# Tuning a minibinder against an LprI family protein

The target was a lysozyme inhibitor LprI family protein from Gammaproteobacteria, possibly a single domain of it.

Target sequence: MRNIVILITFLSFQSMADVKDEDCFNKQYLPEINNCFNNKLSINRGNLEKEYKKLETYLSNSQDHKKYLEDIIKNKQEWEKVTNDFCKLESYFVEEKTITHKIQFNQCMDRKIKHQILEVTNLYGIVSSMM

Starting binder, the initial reference: MRLRPPADENTSTLAIRLWLQLASALEKIAQDLDAGAPDADIDRLVEKYERVKRNLKRYYPPDEAERFLADADEEFARLMRRRR

Modelled complex:
């Protein structure tokens, strides 16, 4: 009983953990495509927050770097606004108030967040090596 | 609405974006028909559909473009029948 439940949960997690854009677009209906991109975006937002948490926690253990941590948090907030605004621009030619518009906006946000995960991971590597 | 988007990793980013514009026009036509929108609003979307379809055909070989557009053209025809 327990092993069957664990196996089912593991298979479901593996199916969602590395969904490609092509896999989302293979869905038959627009709401399903949008849900696929929403799930991808949710996972990658969580991963980005995890990377920021590592960085922020590491820096919060040092009294000498409070200003640096504050500047990182400010940069994070500014990046979020600029990125949101860019993805509105990228989806400009797609009709508003449509599921299709949500699909393009969410795909853009997911792409930007994946890139930011790499940037924050690199920043953590720099910070952890210098302190 | 059943649409068959470009599905493989070799499809260009531009083709995907053109497809999204085409699909959004169809989605908006359906919404506007449900809402009883003026014919002029629907005419704008029909012109957009036809323009995007022409641009999309520039980026696909003819037989691939026909396969890619088959579901979209079927939906478009269904929506135009609703306009009567």
């Amino acid at each position: 009983m327990r092993n069957i439940v664990i196996l089912i949960t593991f298979l479901s997690f593996q199916s969602m953990a590395d969904v490609k854009d092509e896999d989302c677009f293979n869905k038959q209906y627009l709401p399903e495509i949008n849900n696929c991109f929403n799930n991808k975006l949710s996972i990658n937002r969580g991963n980005l927050e995890k990377e920021y948490k590592k960085l922020e926690t590491y820096l919060s253990n040092s009294q000498d770097h409070k200003k640096y941590l504050e500047d990182i948090i400010k940069n994070k907030q500014e990046w979020e606004k600029v990125t949101n605004d860019f993805c509105k621009l990228e989806s400009y030619f797609v009709e508003e108030k449509t599921i299709t518009h949500k699909i393009q906006f969410n795909q853009c946000m997911d792409r930007k967040i994946k890139h930011q995960i790499l940037e924050v991971t690199n920043l953590y590597g720099i910070v952890s090596s210098m302190m | 609405m059943r649409l068959r988007p470009p599905a493989d990793e070799n499809t260009s980013t531009l083709a995907i974006r053109l497809w999204l514009q085409l699909a959004s026009a169809l989605e908006k036509i359906a919404q506007d028909l449900d809402a009883g929108a003026p014919d002029a609003d629907i005419d704008r979307l029909v012109e957009k559909y036809e323009r995007v379809k022409r641009n999309l055909k520039r980026y696909y070989p003819p037989d691939e473009a026909e396969r890619f557009l088959a579901d979209a053209d079927e939906e478009f025809a269904r929506l135009m029948r609703r306009r009567r």

Binding was never measured, and every structure and effect described here was predicted by computation.

## Mutant 1

Three binder replacements, Leu3 to Gln, Gln31 to Met and Lys48 to Arg, were predicted to diminish binding sharply. Arg48 kept the lysine's bonds to target Phe93 and Glu95, but Met31 lost the glutamine's hydrogen bond to the target's Lys97 backbone. Gln3 settled against target Gln28 and Tyr29 as binder Arg2 left them. Either loss may have contributed.

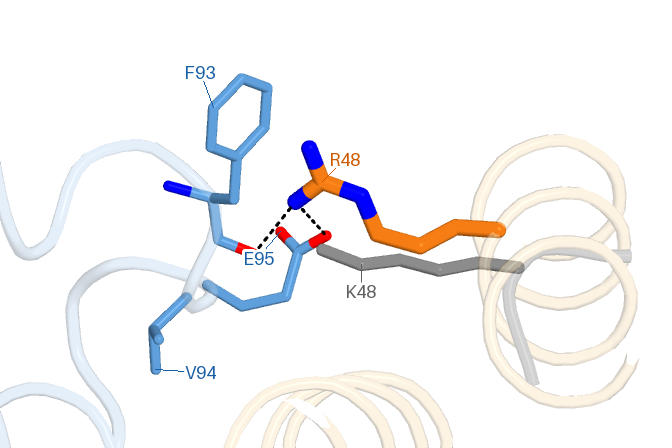
Lys48 to Arg beside target Phe93, Val94 and Glu95, with the old side chain gray, the new one orange and target residues blue. Throughout, dashed lines are the polar contacts of just the one model drawn; some don't hold up in repeat predictions, and the text doesn't count them.

## Mutant 2

The predicted effect of Pro6 to Asp, Ala7 to Glu and Leu20 to Ile was strongly negative. No reliable binding arrangement emerged. Leu20, in the binder's first helix, had rested against target Thr100 and Gln104, where isoleucine's earlier branching may have fitted poorly. The added acids might also have repelled target Glu22.

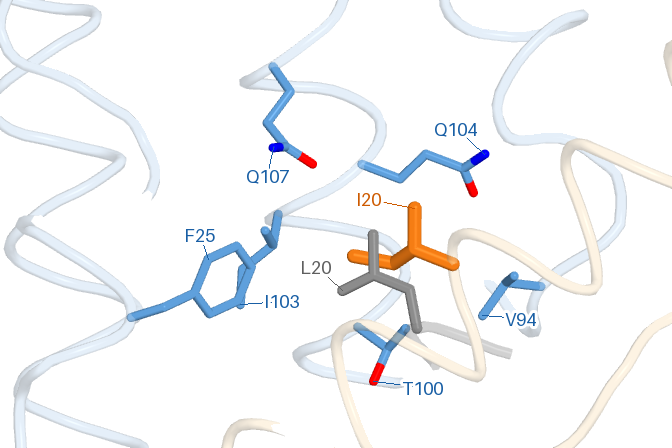
Leu20 to Ile among target Phe25, Thr100, Ile103 and Gln104.

## Mutant 3

Arg2 to Ser, Pro5 to Glu and Leu20 to Ala were predicted to diminish binding greatly. The small Ala20 touched target Val94 and Gln104 but not Thr100. In the binder's opening loop, position 2 lost target Gln28 and position 5 lost target Ile33, while binder Ile16 left target Phe25. Thinner packing was a plausible cause.

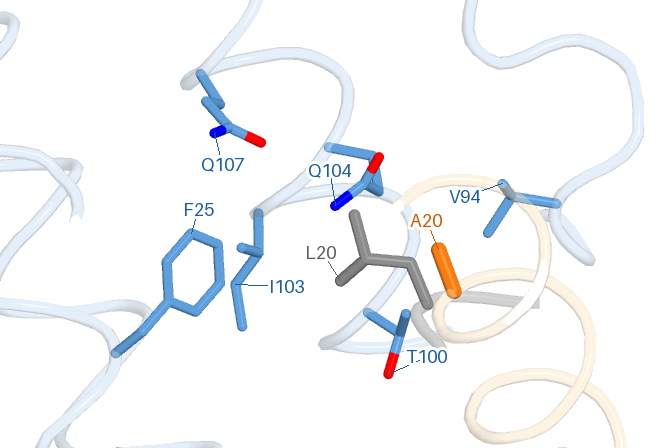
Leu20 to Ala near target Val94, Thr100 and Gln104.

## Mutant 4

Ala7 to Leu, Glu9 to Gln and Ser24 to Gly left predicted binding essentially unchanged. Gly24, in the first helix, gave up the serine's snug fit and its hydrogen bond to the target's Glu95 backbone. Possibly in compensation, Leu7 reached target Phe25, and Gln9 removed a negative charge near target Glu22. The reference stayed.

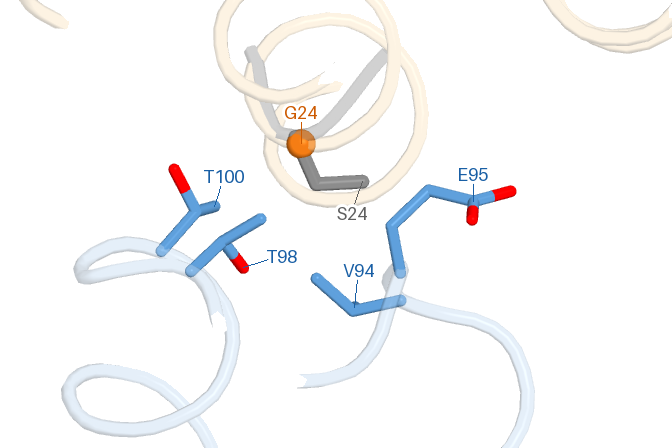
Ser24 to Gly facing target Val94, Glu95, Thr98 and Thr100.

## Mutant 5

With Ala7 to His, Arg17 to Lys and Leu20 to Trp, the predicted effect was heavily negative. Lys17 traded the arginine's salt bridge with target Glu90 for a hydrogen bond to target Gln104. Trp20 spread onto target Phe25, Leu30 and Ile103, but binder Ile16 lost its contact with that phenylalanine. The bulky ring may have disturbed the surrounding fit.

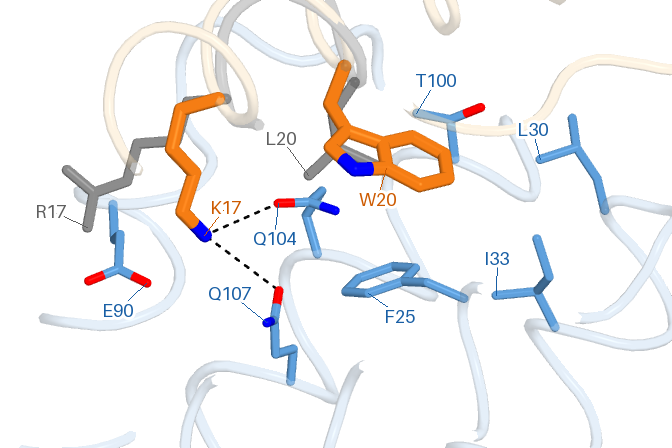
Leu20 to Trp and Arg17 to Lys with target Phe25, Leu30, Glu90 and Gln104.

## Mutant 6

Combining Met1 to Ala, Glu9 to Arg and Glu27 to Asp had a large negative predicted effect. The model could not place this binder with confidence. Glu27, in the first helix, had hydrogen-bonded to the backbone of target Ile99 and Thr100 and to the threonine's side chain. Aspartate kept the charge but, being one carbon shorter, may have lacked the reach.

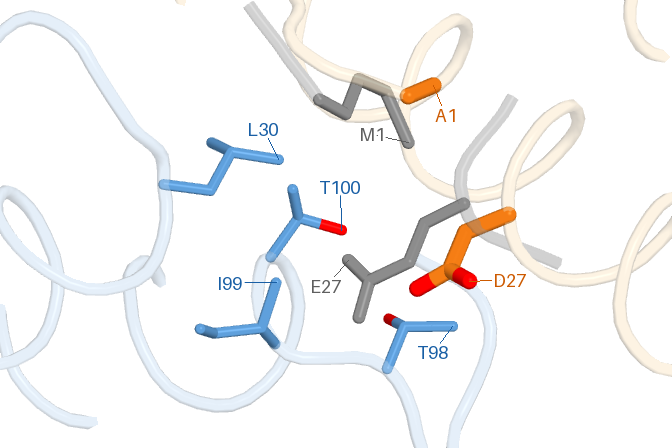
Glu27 to Asp and Met1 to Ala near target Leu30, Thr98, Ile99 and Thr100.

## Mutant 7

The predicted effect of Pro5 to Ser, Ala7 to Gln and Lys28 to Arg was neutral. Arg28 added a salt bridge to target Glu95 and a hydrogen bond to the target's Glu96 backbone. Ser5 exchanged proline's nonpolar contacts for bonds to the target backbone, and Gln7 bonded to target Asp23. These polar gains may only have repaid the cost of displacing water, and none was kept.

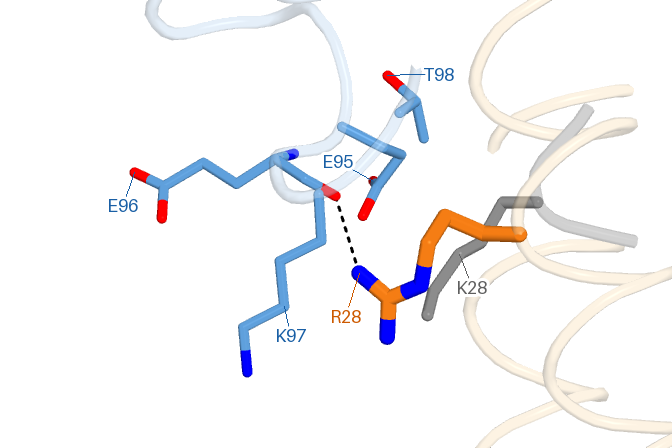
Lys28 to Arg alongside target Glu95, Glu96 and Thr98.

## Mutant 8

Pro5 to Lys, Asn10 to Ser and Ser24 to Gly were predicted to diminish binding. Lys5 bonded to the backbone of target Phe25 and Gln28 but lost proline's contact with target Ile33. Position 10 stayed clear of the target, and Gly24 again only grazed it. Since mutant 4 had tolerated glycine, that replacement alone was an unlikely explanation.

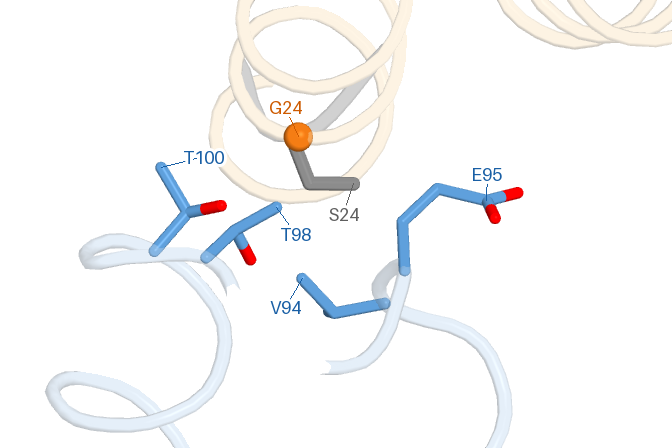
Ser24 to Gly opposite target Val94, Glu95 and Thr100.

## Mutant 9

For Arg2 to Lys, Arg17 to Tyr and Ala25 to Glu, the predicted effect was negative. Tyr17 replaced a salt bridge with hydrogen bonds to target Glu90, Gln107 and Arg111. Glu25 brought a negative charge up against target Glu95, while binder Arg44 lost its bridge to that acid and binder Lys48 its bond to target Phe93. Repulsion probably unsettled this patch.

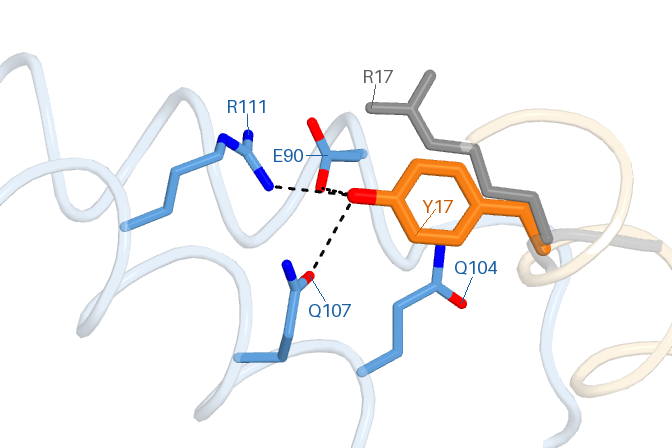
Arg17 to Tyr amid target Glu90, Gln104, Gln107 and Arg111.

## Mutant 10

Ala7 to Leu, Gln21 to Arg and Ser24 to Gly together were predicted to diminish binding. Arg21 lay against target Phe93 as glutamine had, but binder Arg44 lost its bridge to target Glu95. The neutral mutant 4 shared Leu7 and Gly24, so the difference pointed to Arg21, the retained Glu9, or both.

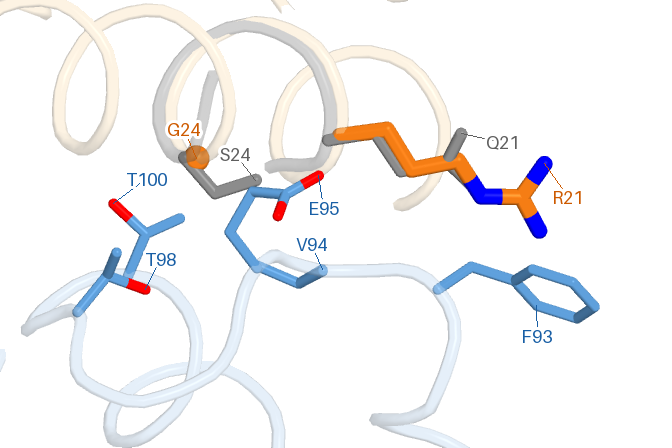
Ser24 to Gly and Gln21 to Arg by target Phe93, Val94 and Glu95.

## Mutant 11

Asn10 to Ala, Asn55 to Ile and Tyr60 to Leu were predicted to boost binding. None of these positions, two in loops and one in the second helix, made lasting contact with the target before or after. Elsewhere, binder Arg4 gained a hydrogen bond to the target's Asn26 backbone, and binder Lys28 reached target Thr98. The benefit may have come indirectly through the binder's fold. This mutant became the reference.

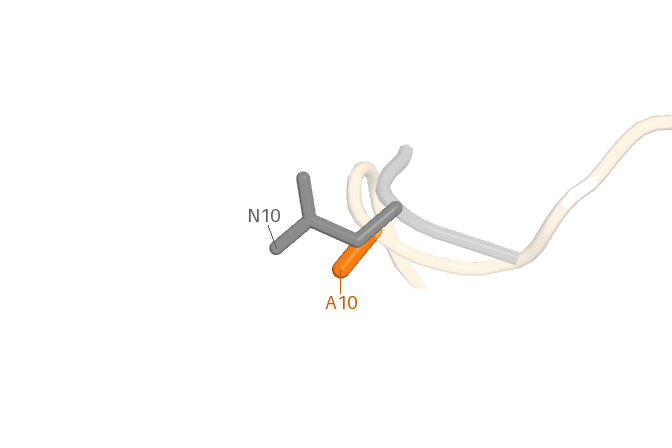
Asn10 to Ala, with no target residue near enough to draw.

## Mutant 12

Pro5 to Thr, Leu20 to Gln and Ser24 to Val had a severely negative predicted effect. The complex was too uncertain to interpret. Gln20 made a nonpolar contact residue polar, and branched Val24 may have crowded the serine's place against target Val94, Glu95 and Thr100.

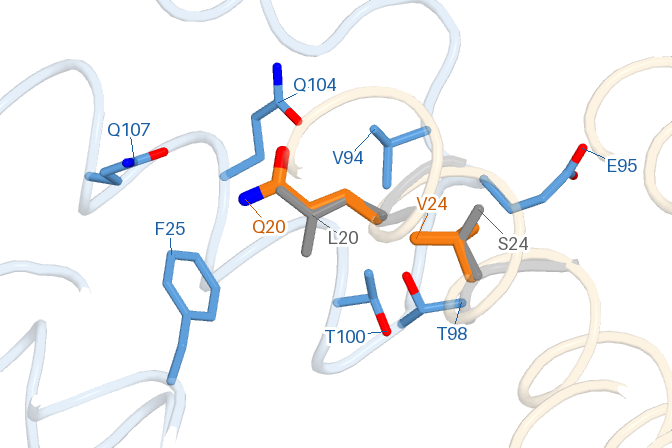
Leu20 to Gln and Ser24 to Val, overlaid on the reference pose, near target Val94, Glu95, Thr100 and Gln104.

## Mutant 13

A steep fall in binding was predicted for Leu3 to Phe, Lys28 to Leu and Arg44 to Met. No dependable complex resulted. Lys28 and Arg44 had flanked target Glu95 from the first and second helices, so removing both positive charges may have left that acid poorly compensated. Position 3 had touched target Leu30, where phenylalanine's bulk could also have mattered.

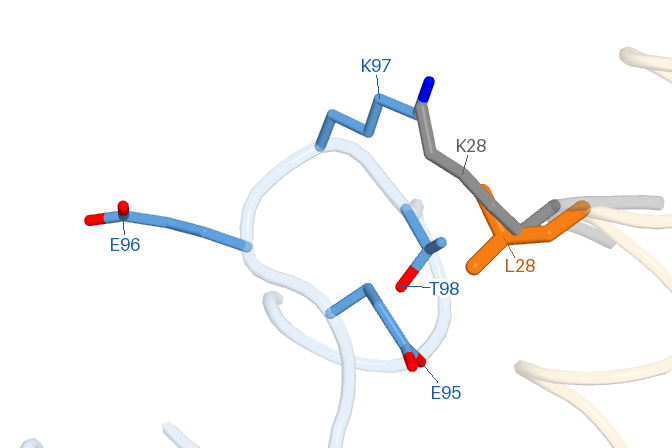
Lys28 to Leu next to target Glu95, Lys97 and Thr98.

## Mutant 14

Ser24 to Lys, Glu27 to Trp and Lys48 to Asn were predicted to diminish binding drastically. The binder's placement became uncertain. Lys24 put a long chain in a tight space, Trp27 lacked the carboxylate that had held target Ile99 and Thr100, and Asn48 could not form a salt bridge with target Glu95. Any of these might have sufficed.

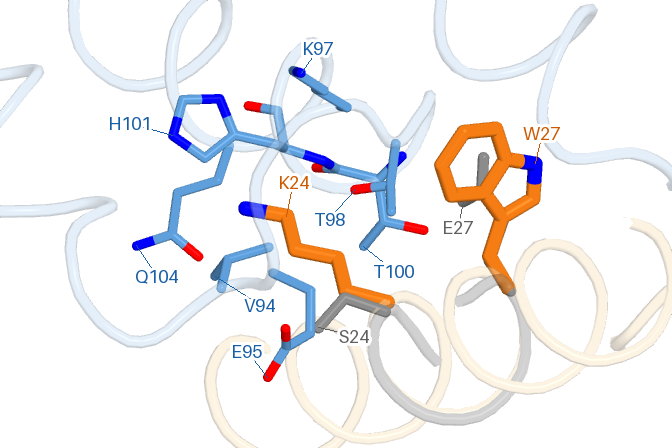
Glu27 to Trp and Ser24 to Lys, superimposed on the reference pose, with target Val94, Glu95, Thr98 and Thr100.

## Mutant 15

The predicted effect was strongly negative for Ala7 to Arg, Glu27 to Lys and Lys48 to Leu. Again the model found no convincing complex. Lys27 offered a hydrogen-bond donor where the target backbone apparently needed an acceptor, and Leu48 could make neither of lysine's polar bonds to target Phe93 and Glu95.

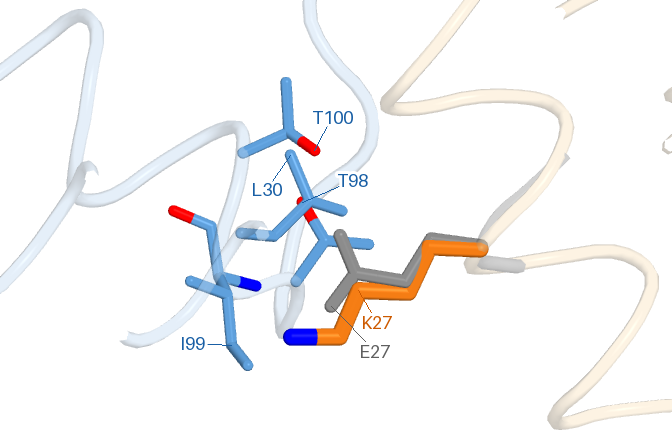
Glu27 to Lys, placed on the reference pose, beside target Thr98, Ile99 and Thr100.

## Mutant 16

Glu9 to Arg, Arg17 to Tyr and Ser24 to Ile were predicted to diminish binding substantially. No trustworthy arrangement was found. Mutant 9 had still docked with Tyr17, which cast suspicion on Arg9, also present in mutant 6, or Ile24. Like valine and lysine, isoleucine may have been too large to sit against target Val94 and Glu95.

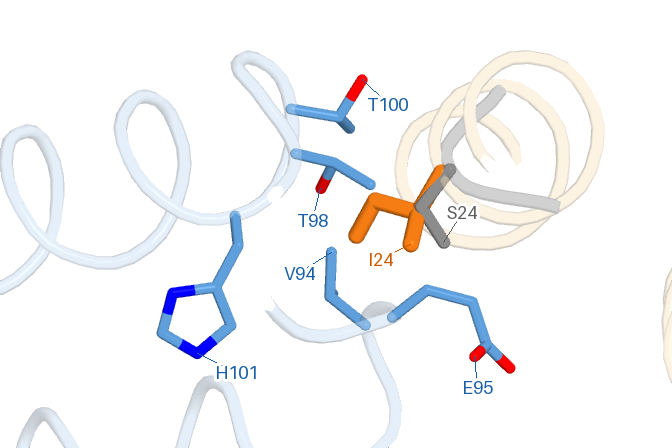
Ser24 to Ile, modelled on the reference pose, near target Val94, Glu95 and Thr100.

## Mutant 17

The predicted effect of Pro5 to Met, Ser24 to Gly and Arg83 to Tyr was positive. Met5, which unlike proline has a backbone NH, formed a main-chain hydrogen bond with target Phe25, and binder Leu3 formed one with target Gln28. Gly24 only brushed the target, Tyr83 in the third helix stayed clear, and binder Arg44 lost its salt bridge. Better anchoring of the loop may have helped, though similar bonds had brought no gain in mutants 7 and 8. This mutant became the reference.

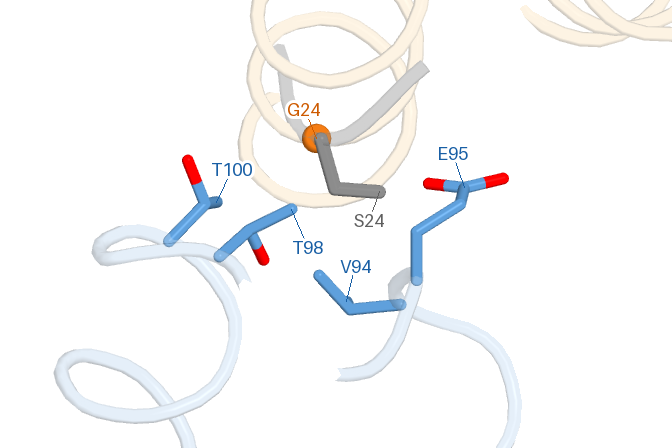
Ser24 to Gly across from target Val94, Glu95, Thr98 and Thr100.

## Mutant 18

Thr11 to Ser, Glu64 to Gln and Phe68 to Gln made no appreciable difference to predicted binding. Ser11, in the opening loop, picked up a contact with target Glu22, while the two third-helix positions remained outside the interface. The reference was retained.

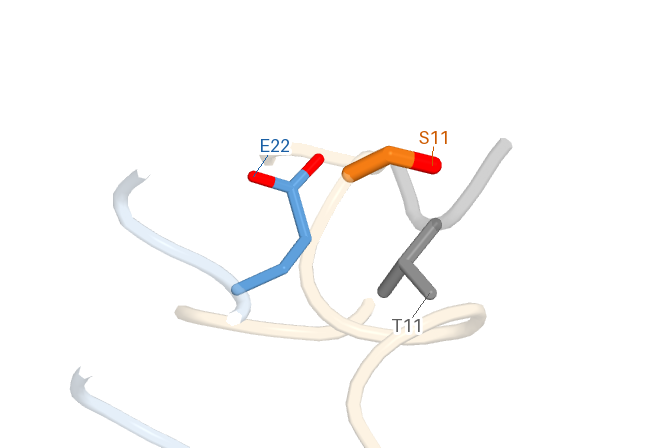
Thr11 to Ser beside target Glu22.

## What the predictions favored

The best design was mutant 17, which carried Met5, Ala10, Gly24, Ile55, Leu60 and Tyr83 and was predicted to bind better than the starting binder.

Final sequence: MRLRMPADEATSTLAIRLWLQLAGALEKIAQDLDAGAPDADIDRLVEKYERVKRILKRYLPPDEAERFLADADEEFARLMRRYR

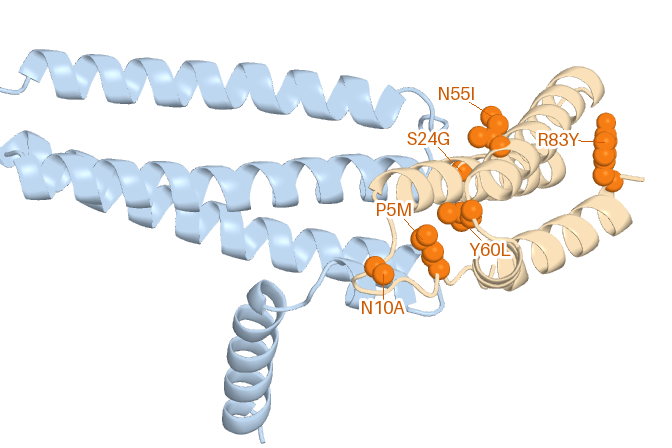
The final complex, with the target pale blue, the binder pale orange and side chains that differ from the start as orange spheres.

Replacements always came in groups, so preferences at single positions were inferences. The predictions favored leucine at binder position 20, against target Phe25, Thr100, Ile103 and Gln104, and glutamate at 27, bonded to target Ile99 and Thr100. Every mutant altering either fared much worse. Position 24 suited a very small residue, serine or glycine.

Around the acidic target Glu95, the predictions favored keeping binder Lys48 and a positive residue at 28, whereas the salt bridge from binder Arg44 was dispensable. Binder Arg17 paired with target Glu90, and binder Gln31 with the target's Lys97 backbone. The opening loop accepted more variety and finally held target Phe25 and Gln28 through main-chain bonds, with binder Ile16 also resting on that phenylalanine.

The predictions argued against bulk at binder position 24, a shorter or non-acidic residue at 27, a negative charge facing target Glu95, and a larger side chain at 20 merely to add contact.